# Fitting a nanobody to the helices of an ArsR regulator

The surface this nanobody covers is mostly helical, with exposed leucine, valine and isoleucine side chains lying among charged ones. It belongs to an ArsR family transcriptional regulator from a Candidatus Bathyarchaeota archaeon.

Target sequence: MNRLDRISKESDFYLLLTLSRGADTRKRILEALLSEAKNRSQIAKELNLNWRTVNRHLQILAEENMVKRSGFGQRTFYKLTPTGEEVIEISAKK

Starting nanobody: QVQLQESGGGLVQAGGSLRLSCAASGGTFSLALMGWFRQAPGKEREFVAASNQFEGSTYYADSVRGRFTISRDNAKNTVYLEMNSLKPEDTAVYYCAAAVLGTSGPGSPSAYNFWGQGTQVTVSS

The predicted pose of the binder on its target:
């Protein structure tokens, strides 16, 4: 195995690992919302994540109708939709 | 309950091409990760390719990179595998797989929540 092959394999592994972490983060966010609606700061604190990471994943989840944003201004919070609840159920059945 | 239906398999000569399709039905939610695995007789199921629409990324096993292309039609919840320059070692049953969130690496069968029944691809010498 030459040097270029080794570098390519290491880069592919890192990329795959990094992308799977994003999906895991979205699962944790959905799980955090099972008990009650929460704002970004509450989610970030509970999951020990920075707010930019939480915000990015919430946007993805909202675009896919798994969470919905409610409230206004500083009172913005997120809650699960029925779709989000179903996705958690499917994911837990592994 | 989500069901995956593969089509497009068959017999082809080495150097030839096939296009596999996999349609997902029965769910009201998007599938983040859709992909393909294959299993030859006497071997373990191996990863071929996957597409994650939430991340906008595609993944390929080294053995098929440059010869196979995965694509998706999200409006139809369908994933395609364009297989070119086929070789006898590509002979296998090809399985479609999908995950609602894709929380494990796309190359791991455990990352996937749903599986199709498989379609046979046979590449003759």
């Amino acid at each position: 195995m030459n040097r270029l092959d080794r570098i390519s394999k290491e880069s592919d592994f890192y990329l795959l690992l990094t992308l799977s972490r994003g999906a895991d983060t979205r699962k944790r966010i959905l799980e955090a919302l099972l008990s009650e609606a929460k704002n970004r700061s509450q989610i970030a604190k509970e999951l020990n994540l920075n707010w930019r990471t939480v915000n990015r994943h919430l946007q993805i989840l909202a675009e896919e109708n798994m969470v919905k944003r409610s409230g206004f201004g500083q009172r913005t919070f997120y809650k699960l939709t029925p779709t989000g609840e179903e996705v958690i159920e499917i994911s837990a059945k592994k | 309950q989500v069901q995956l239906q593969e089509s497009g398999g068959g017999l082809v000569q080495a150097g030839g091409s096939l296009r596999l399709s996999c349609a997902a039905s029965g769910g009201t939610f998007s599938l983040a990760l859709m992909g393909w695995f294959r299993q030859a007789p006497g071997k373990e199921r191996e990863f071929v390719a996957a597409s994650n629409q939430f991340e906008g990324s595609t993944y390929y096993a080294d053995s098929v990179r440059g010869r196979f292309t995965i694509s998706r039609d999200n409006a139809k919840n369908t994933v395609y595998l364009e297989m070119n320059s086929l070789k006898p070692e590509d002979t296998a049953v090809y399985y479609c797989a999908a995950a609602v969130l894709g929380t494990s690496g796309p190359g791991s069968p455990s990352a996937y929540n749903f599986w199709g029944q498989g379609t046979q691809v046979t590449v003759s010498s």

Residues are numbered sequentially along each chain, not by an antibody scheme. At the start, the binder's F29, V100 and F114 gather around target I90, while its E55 and Y59 lie against target L19. All structures and binding outcomes here are computed predictions, not measurements. Each design is built on the best one so far, called the baseline.

## Design 1: L101G

With L101G in CDR3, binding is expected to decrease relative to the baseline. The leucine rests against target K27 and V87, whereas the glycine variant has no reliably modelled binding position. Glycine removes the side chain and makes the loop more flexible, either of which could account for the loss.

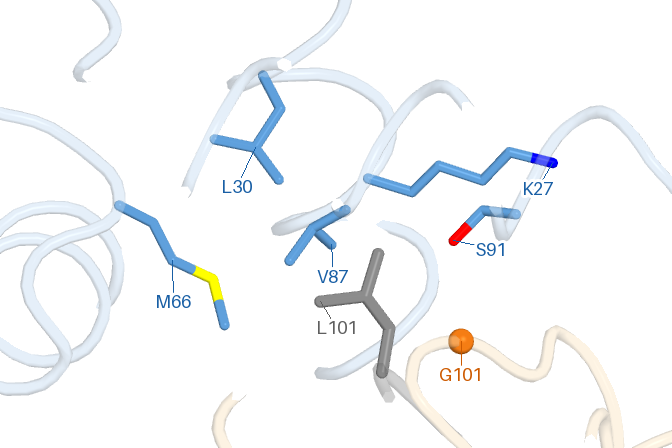
L101G overlaid on the earlier pose near target K27 and V87, with the old side chain in gray, the new residue in orange and target residues in blue. Throughout, dashed lines are the polar contacts of just the one model drawn; a bond that most other predictions lack is treated as absent in the text.

## Design 2: V100I

It would seem that V100I leaves predicted affinity lower. This CDR3 valine sits against target V87 and I90, and with isoleucine the placement of the nanobody becomes uncertain. The replacement keeps the hydrophobic character and adds just one carbon, which suggests there is little spare room here.

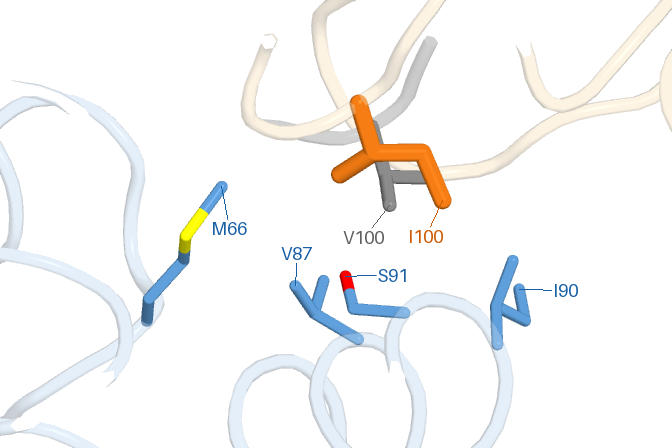
V100I beside target M66, V87, I90 and S91.

## Design 3: L101D

The L101D variant is predicted to lose affinity. Aspartate could in principle pair with target K27, but no dependable complex emerges. Together with the glycine result, this suggests that leucine's value lies in the nonpolar surface it offers to target V87 and the hydrocarbon stem of K27.

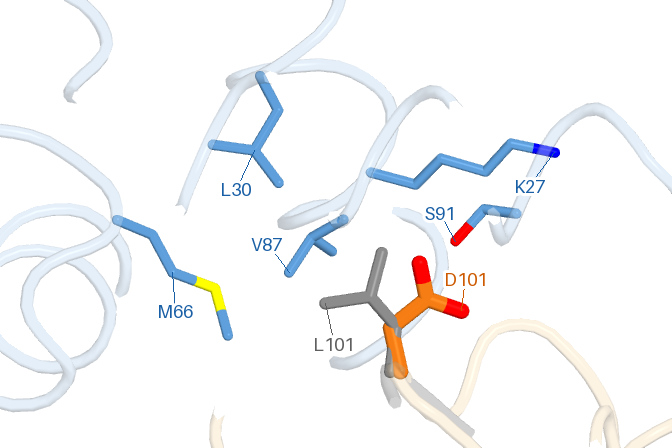
L101D overlaid on the earlier pose, with target K27, L30 and V87.

## Design 4: N113E

Once N113E is made in CDR3, binding is expected to increase. Asparagine touches target I90, and glutamate keeps that contact while also reaching target K94. A longer, negatively charged side chain plausibly suits that lysine. Although the binder's F54 loses contact with target I60, N113E joins the baseline.

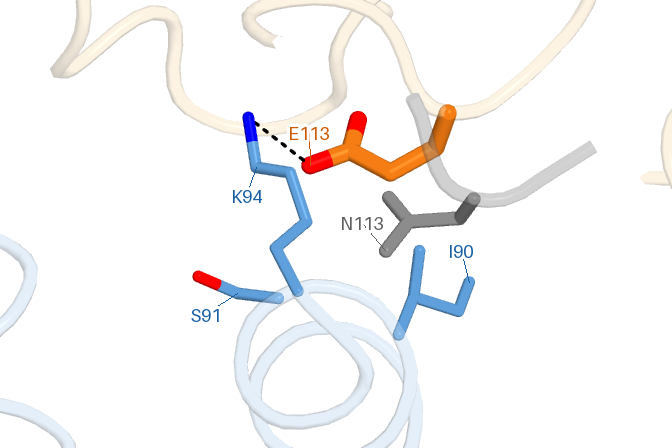
N113E beside target I90, S91 and K94.

## Design 5: E55M and G107D

Together, E55M and G107D appear to leave modelled affinity far lower. In the baseline, E55 of CDR2 hydrogen-bonds to target S20 and forms a salt bridge with target R26, while G107 of CDR3 grazes target L15 and L16. The variant cannot be placed with confidence. Removing the charge pair or putting an acid beside leucines could each be responsible.

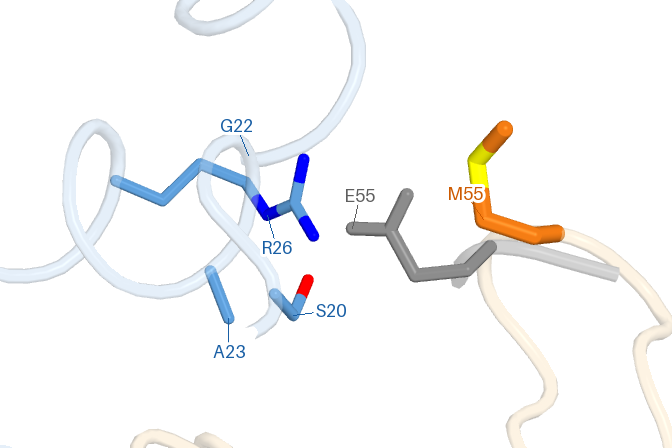
E55M overlaid on the earlier pose near target S20 and R26.

## Design 6: Y59R

The Y59R variant is expected to lose affinity. The CDR2 tyrosine lies against target L15, and arginine touches both L15 and L19. Elsewhere, binder F54, P106 and L101 gain contacts with target I60, L19 and S91, respectively. These additions do not explain the decline, though a positive charge may be poorly suited to the leucine patch.

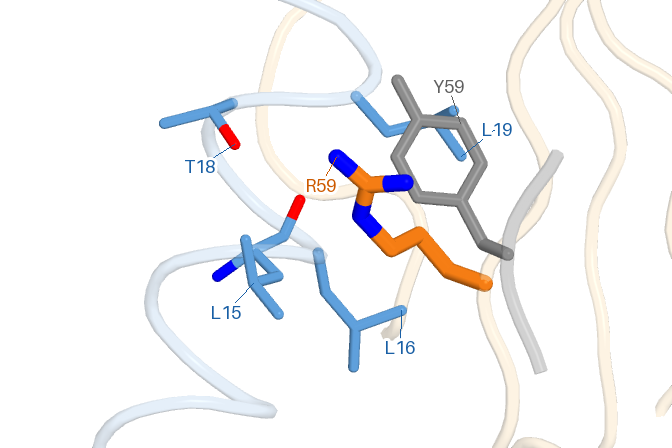
Y59R beside target L15, L16, T18 and L19.

## Design 7: F29N and F54P

With F29N and F54P, predicted binding falls far below the baseline. F29 in CDR1 spans target T83, E86, V87 and I90, and F54 in CDR2 rests on target E64 and M66. Without these rings, no convincing binding arrangement is found. Lost packing is a likely cause, and proline may also distort CDR2, but the two replacements cannot be judged separately.

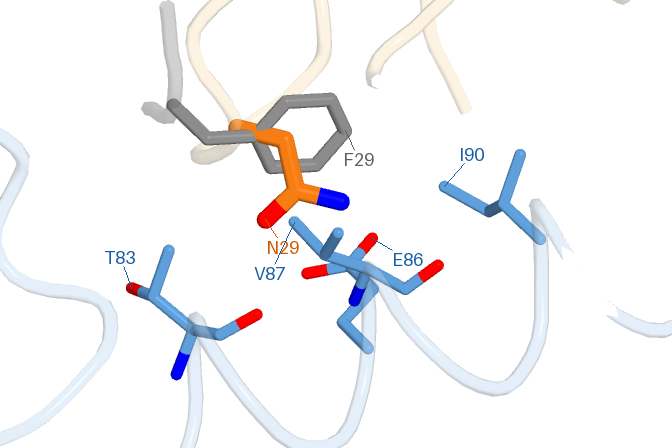
F29N overlaid on the earlier pose, with target T83, E86, V87 and I90.

## Design 8: E55Y and G105I

It would seem that E55Y and G105I leave computed affinity much lower. Tyrosine cannot reproduce the salt bridge from E55 to target R26. Isoleucine adds bulk where CDR3's G105 only skims target L15, L16, T18 and L19. Either change might explain why the variant has no well-defined position on the target.

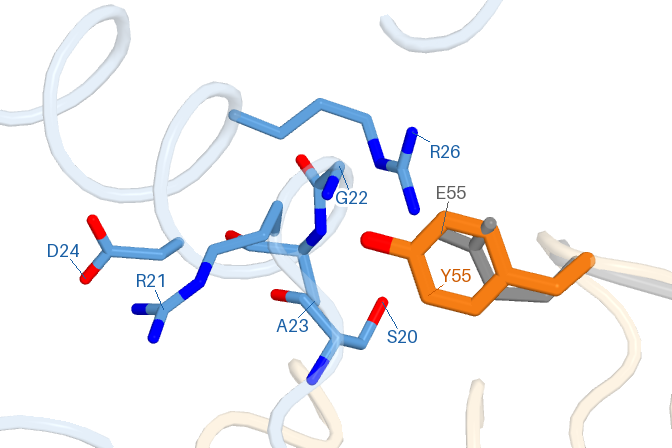
E55Y overlaid on the earlier pose near target S20, A23 and R26.

## Design 9: F54W

The F54W variant is predicted to bind less tightly. Tryptophan keeps phenylalanine's contacts with target E64 and M66 and adds target R26, while binder Y59 picks up target L19. The contacts offer no clear reason for the loss, although the larger ring may fit less comfortably.

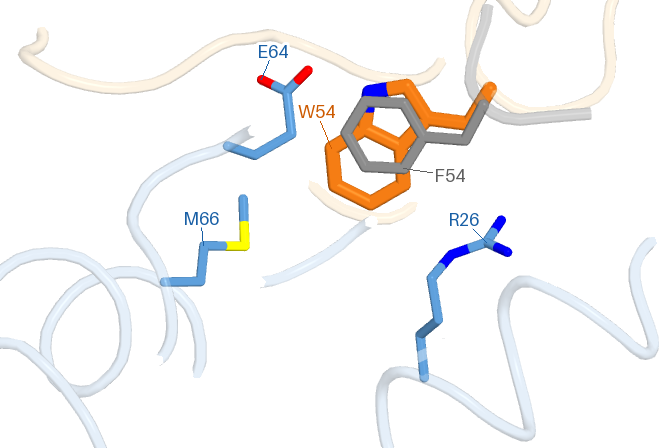
F54W beside target R26, E64 and M66.

## Design 10: S30T and F114V

Once S30T and F114V are introduced, binding is expected to decrease. S30 in CDR1 hydrogen-bonds to target E64, and F114 in CDR3 leans on target I90. The variant's complex is too uncertain to read contacts from. Threonine's added methyl might disturb the hydrogen bond, or valine might be too short to reach the isoleucine.

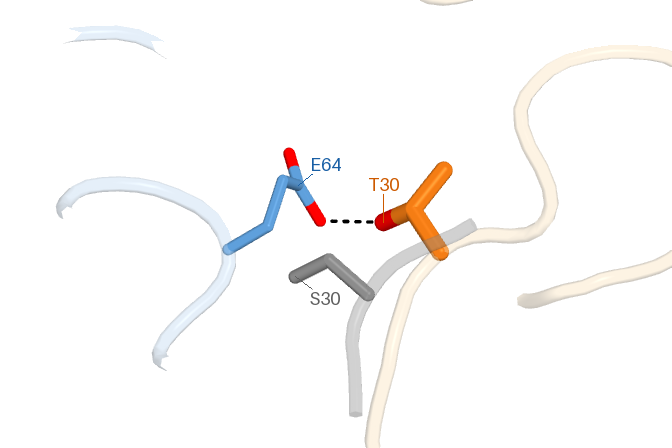
S30T beside target E64.

## Design 11: Q53L and Y59I

The pair Q53L and Y59I appears to leave predicted affinity far higher. Binder position 53 only brushes target E64, before and after. At position 59, tyrosine's contact with target L15 gives way to isoleucine's contacts with L16 and L19. The nanobody also shifts, bringing its N52 and E55 against target L19 and its F54 back to target I60.

A compact aliphatic side chain plausibly suits the leucines better than tyrosine or arginine does, but neither replacement is tested alone. Both CDR2 changes join N113E in the baseline.

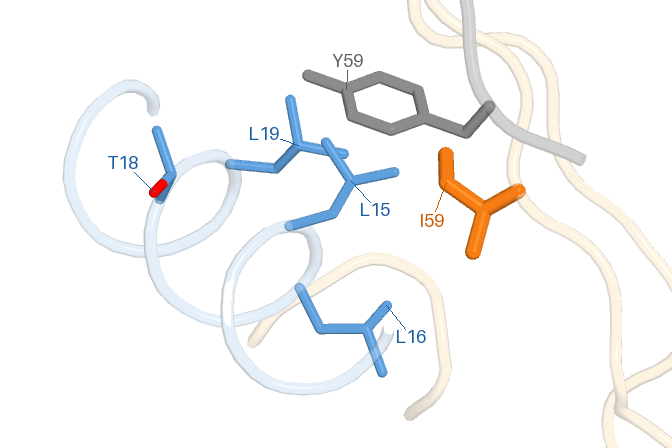
Y59I beside target L15, L16, T18 and L19.

## Design 12: F29L and S108D

The variant carrying F29L and S108D is predicted to lose a great deal of affinity. Phenylalanine covers target E86, V87 and I90, but leucine retains only E86. Position 108 in CDR3 makes no consistent target contact in either form. Binder S30 gains packing against target E64, while binder V100 loses target S91. Reduced hydrophobic coverage is a plausible cause, though this pair alone cannot establish it.

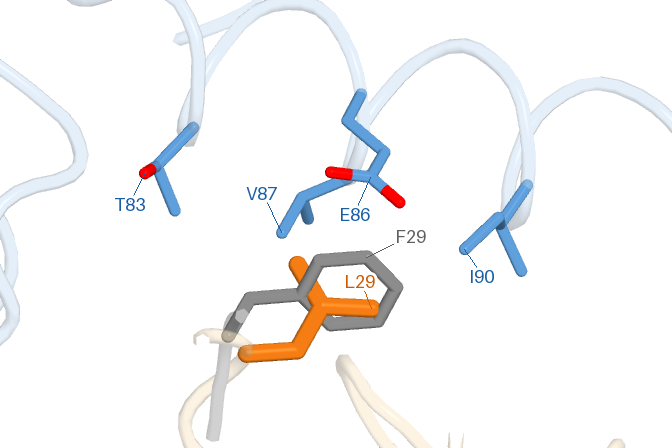
F29L beside target T83, E86, V87 and I90.

## Design 13: F29L

With F29L alone, binding is again expected to drop sharply. The ring that lay across target E86, V87 and I90 is gone, and this time the nanobody cannot be reliably positioned. In this baseline, the leucine is enough to produce a large predicted loss without S108D.

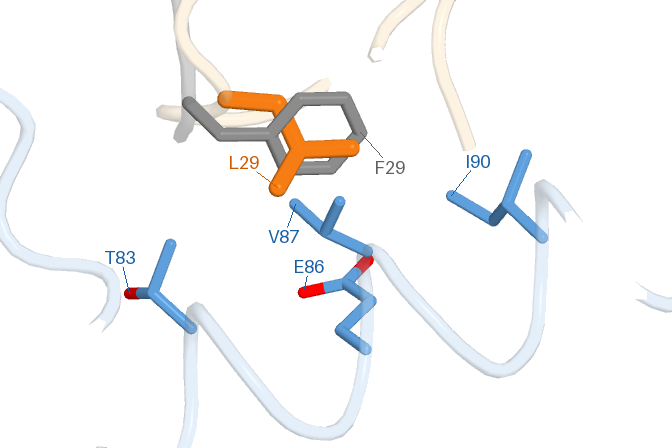
The single replacement F29L, with target T83, E86, V87 and I90.

## Design 14: T28N

It would seem that T28N leaves modelled affinity far lower. This CDR1 threonine grazes target E86, and asparagine grazes target T83 instead. Farther away, binder E55 loses a salt bridge with target R56. Such faint local contacts hardly explain so large a drop, so an indirect effect on loop shape is possible.

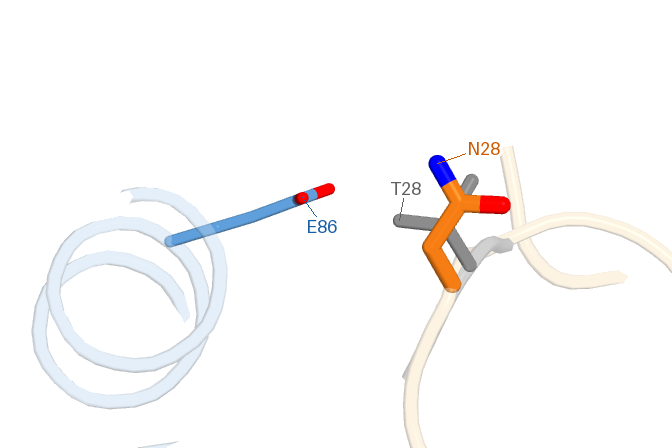
T28N beside target E86.

## Design 15: F29L and N52A

The variant combining F29L and N52A is predicted to gain affinity. Leucine again keeps target E86 and gives up V87 and I90, while alanine in CDR2 touches target L19, as asparagine did. Binder S30 adds packing against target E64. Binder F54, E55 and D62 lose their respective contacts with target M66, R56 and K9.

Because F29L alone fares so poorly on the same baseline, N52A accounts for the reversal, though the contacts do not show why. A small nonpolar residue may settle more easily against target L19. Whether alanine would help without F29L is untested, and both replacements are carried forward.

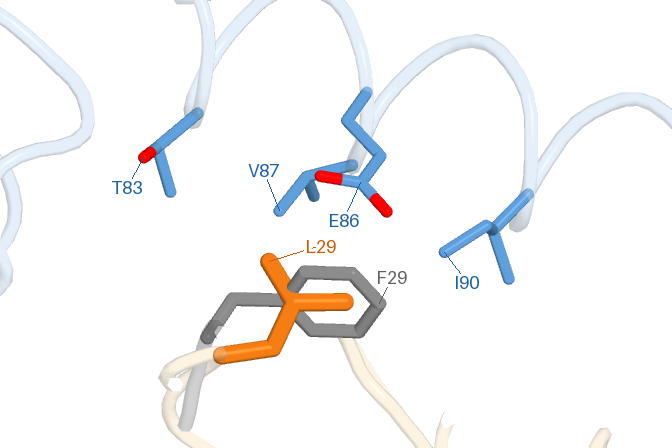
F29L among target T83, E86, V87 and I90.

## Design 16: F54N

Once F54N is made, binding is expected to decrease steeply. The baseline phenylalanine lies against target R26, I60 and E64, and the asparagine variant yields no trustworthy complex. A small polar amide probably cannot replace the ring's broad packing surface. Since tryptophan also fell short earlier, the site seems selective for size as well as chemistry.

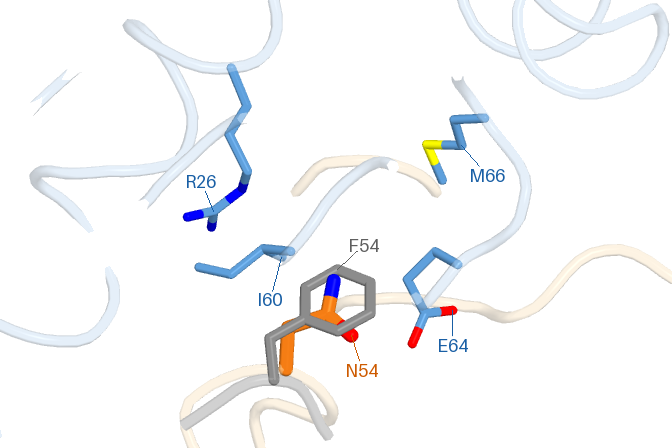
F54N beside target R26, I60, E64 and M66.

## Design 17: S57K

S57K appears to leave predicted affinity about where it was. The CDR2 serine only just reaches target L15, whereas lysine rests against it. The extra contact may be offset by the cost of holding a flexible, charged side chain beside a leucine. The baseline keeps serine.

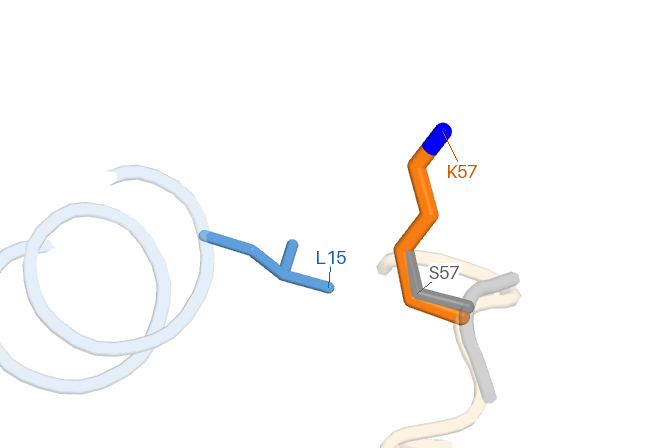
S57K beside target L15.

## The resulting nanobody

The best overall is design 15, which carries F29L, N52A, Q53L, Y59I and N113E. Its interface is modelled with confidence, and its predicted binding is far better than that of the starting nanobody.

Final sequence: QVQLQESGGGLVQAGGSLRLSCAASGGTLSLALMGWFRQAPGKEREFVAASALFEGSTIYADSVRGRFTISRDNAKNTVYLEMNSLKPEDTAVYYCAAAVLGTSGPGSPSAYEFWGQGTQVTVSS

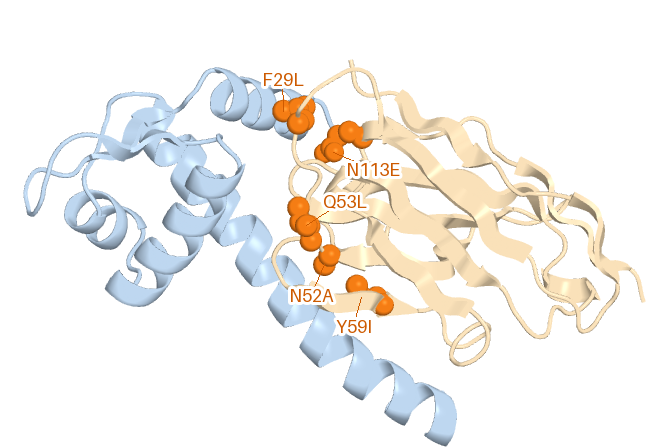
The final complex, with the target in pale blue, the binder in pale orange and side chains that differ from the start as orange spheres.

## What this target wants from a binder

The predictions favor well-fitted nonpolar side chains on two hydrophobic patches. Target L15, L16 and L19 take the binder's compact A52, I59 and P106. Target V87 and I90 take its V100, L101 and F114. Between the patches, phenylalanine is the preferred residue of those tried at binder position 54, lying against target R26, I60 and E64.

Around that packing, the favored design supplies polar partners. Binder E55 pairs with target R26, binder E113 with target K94, and the binder's framework R65 with target D12, while binder S30 hydrogen-bonds to target E64.

The predictions argue against glycine or aspartate at binder position 101, isoleucine at 100, arginine at 59 and asparagine at 28. Both designs that remove E55 fare badly, although each carries a second replacement. Position 29 depends on context: its phenylalanine is best kept unless leucine arrives together with A52. Extra contacts alone do not ensure better predicted binding, which seems to depend more on matching each side chain's size and polarity to its patch.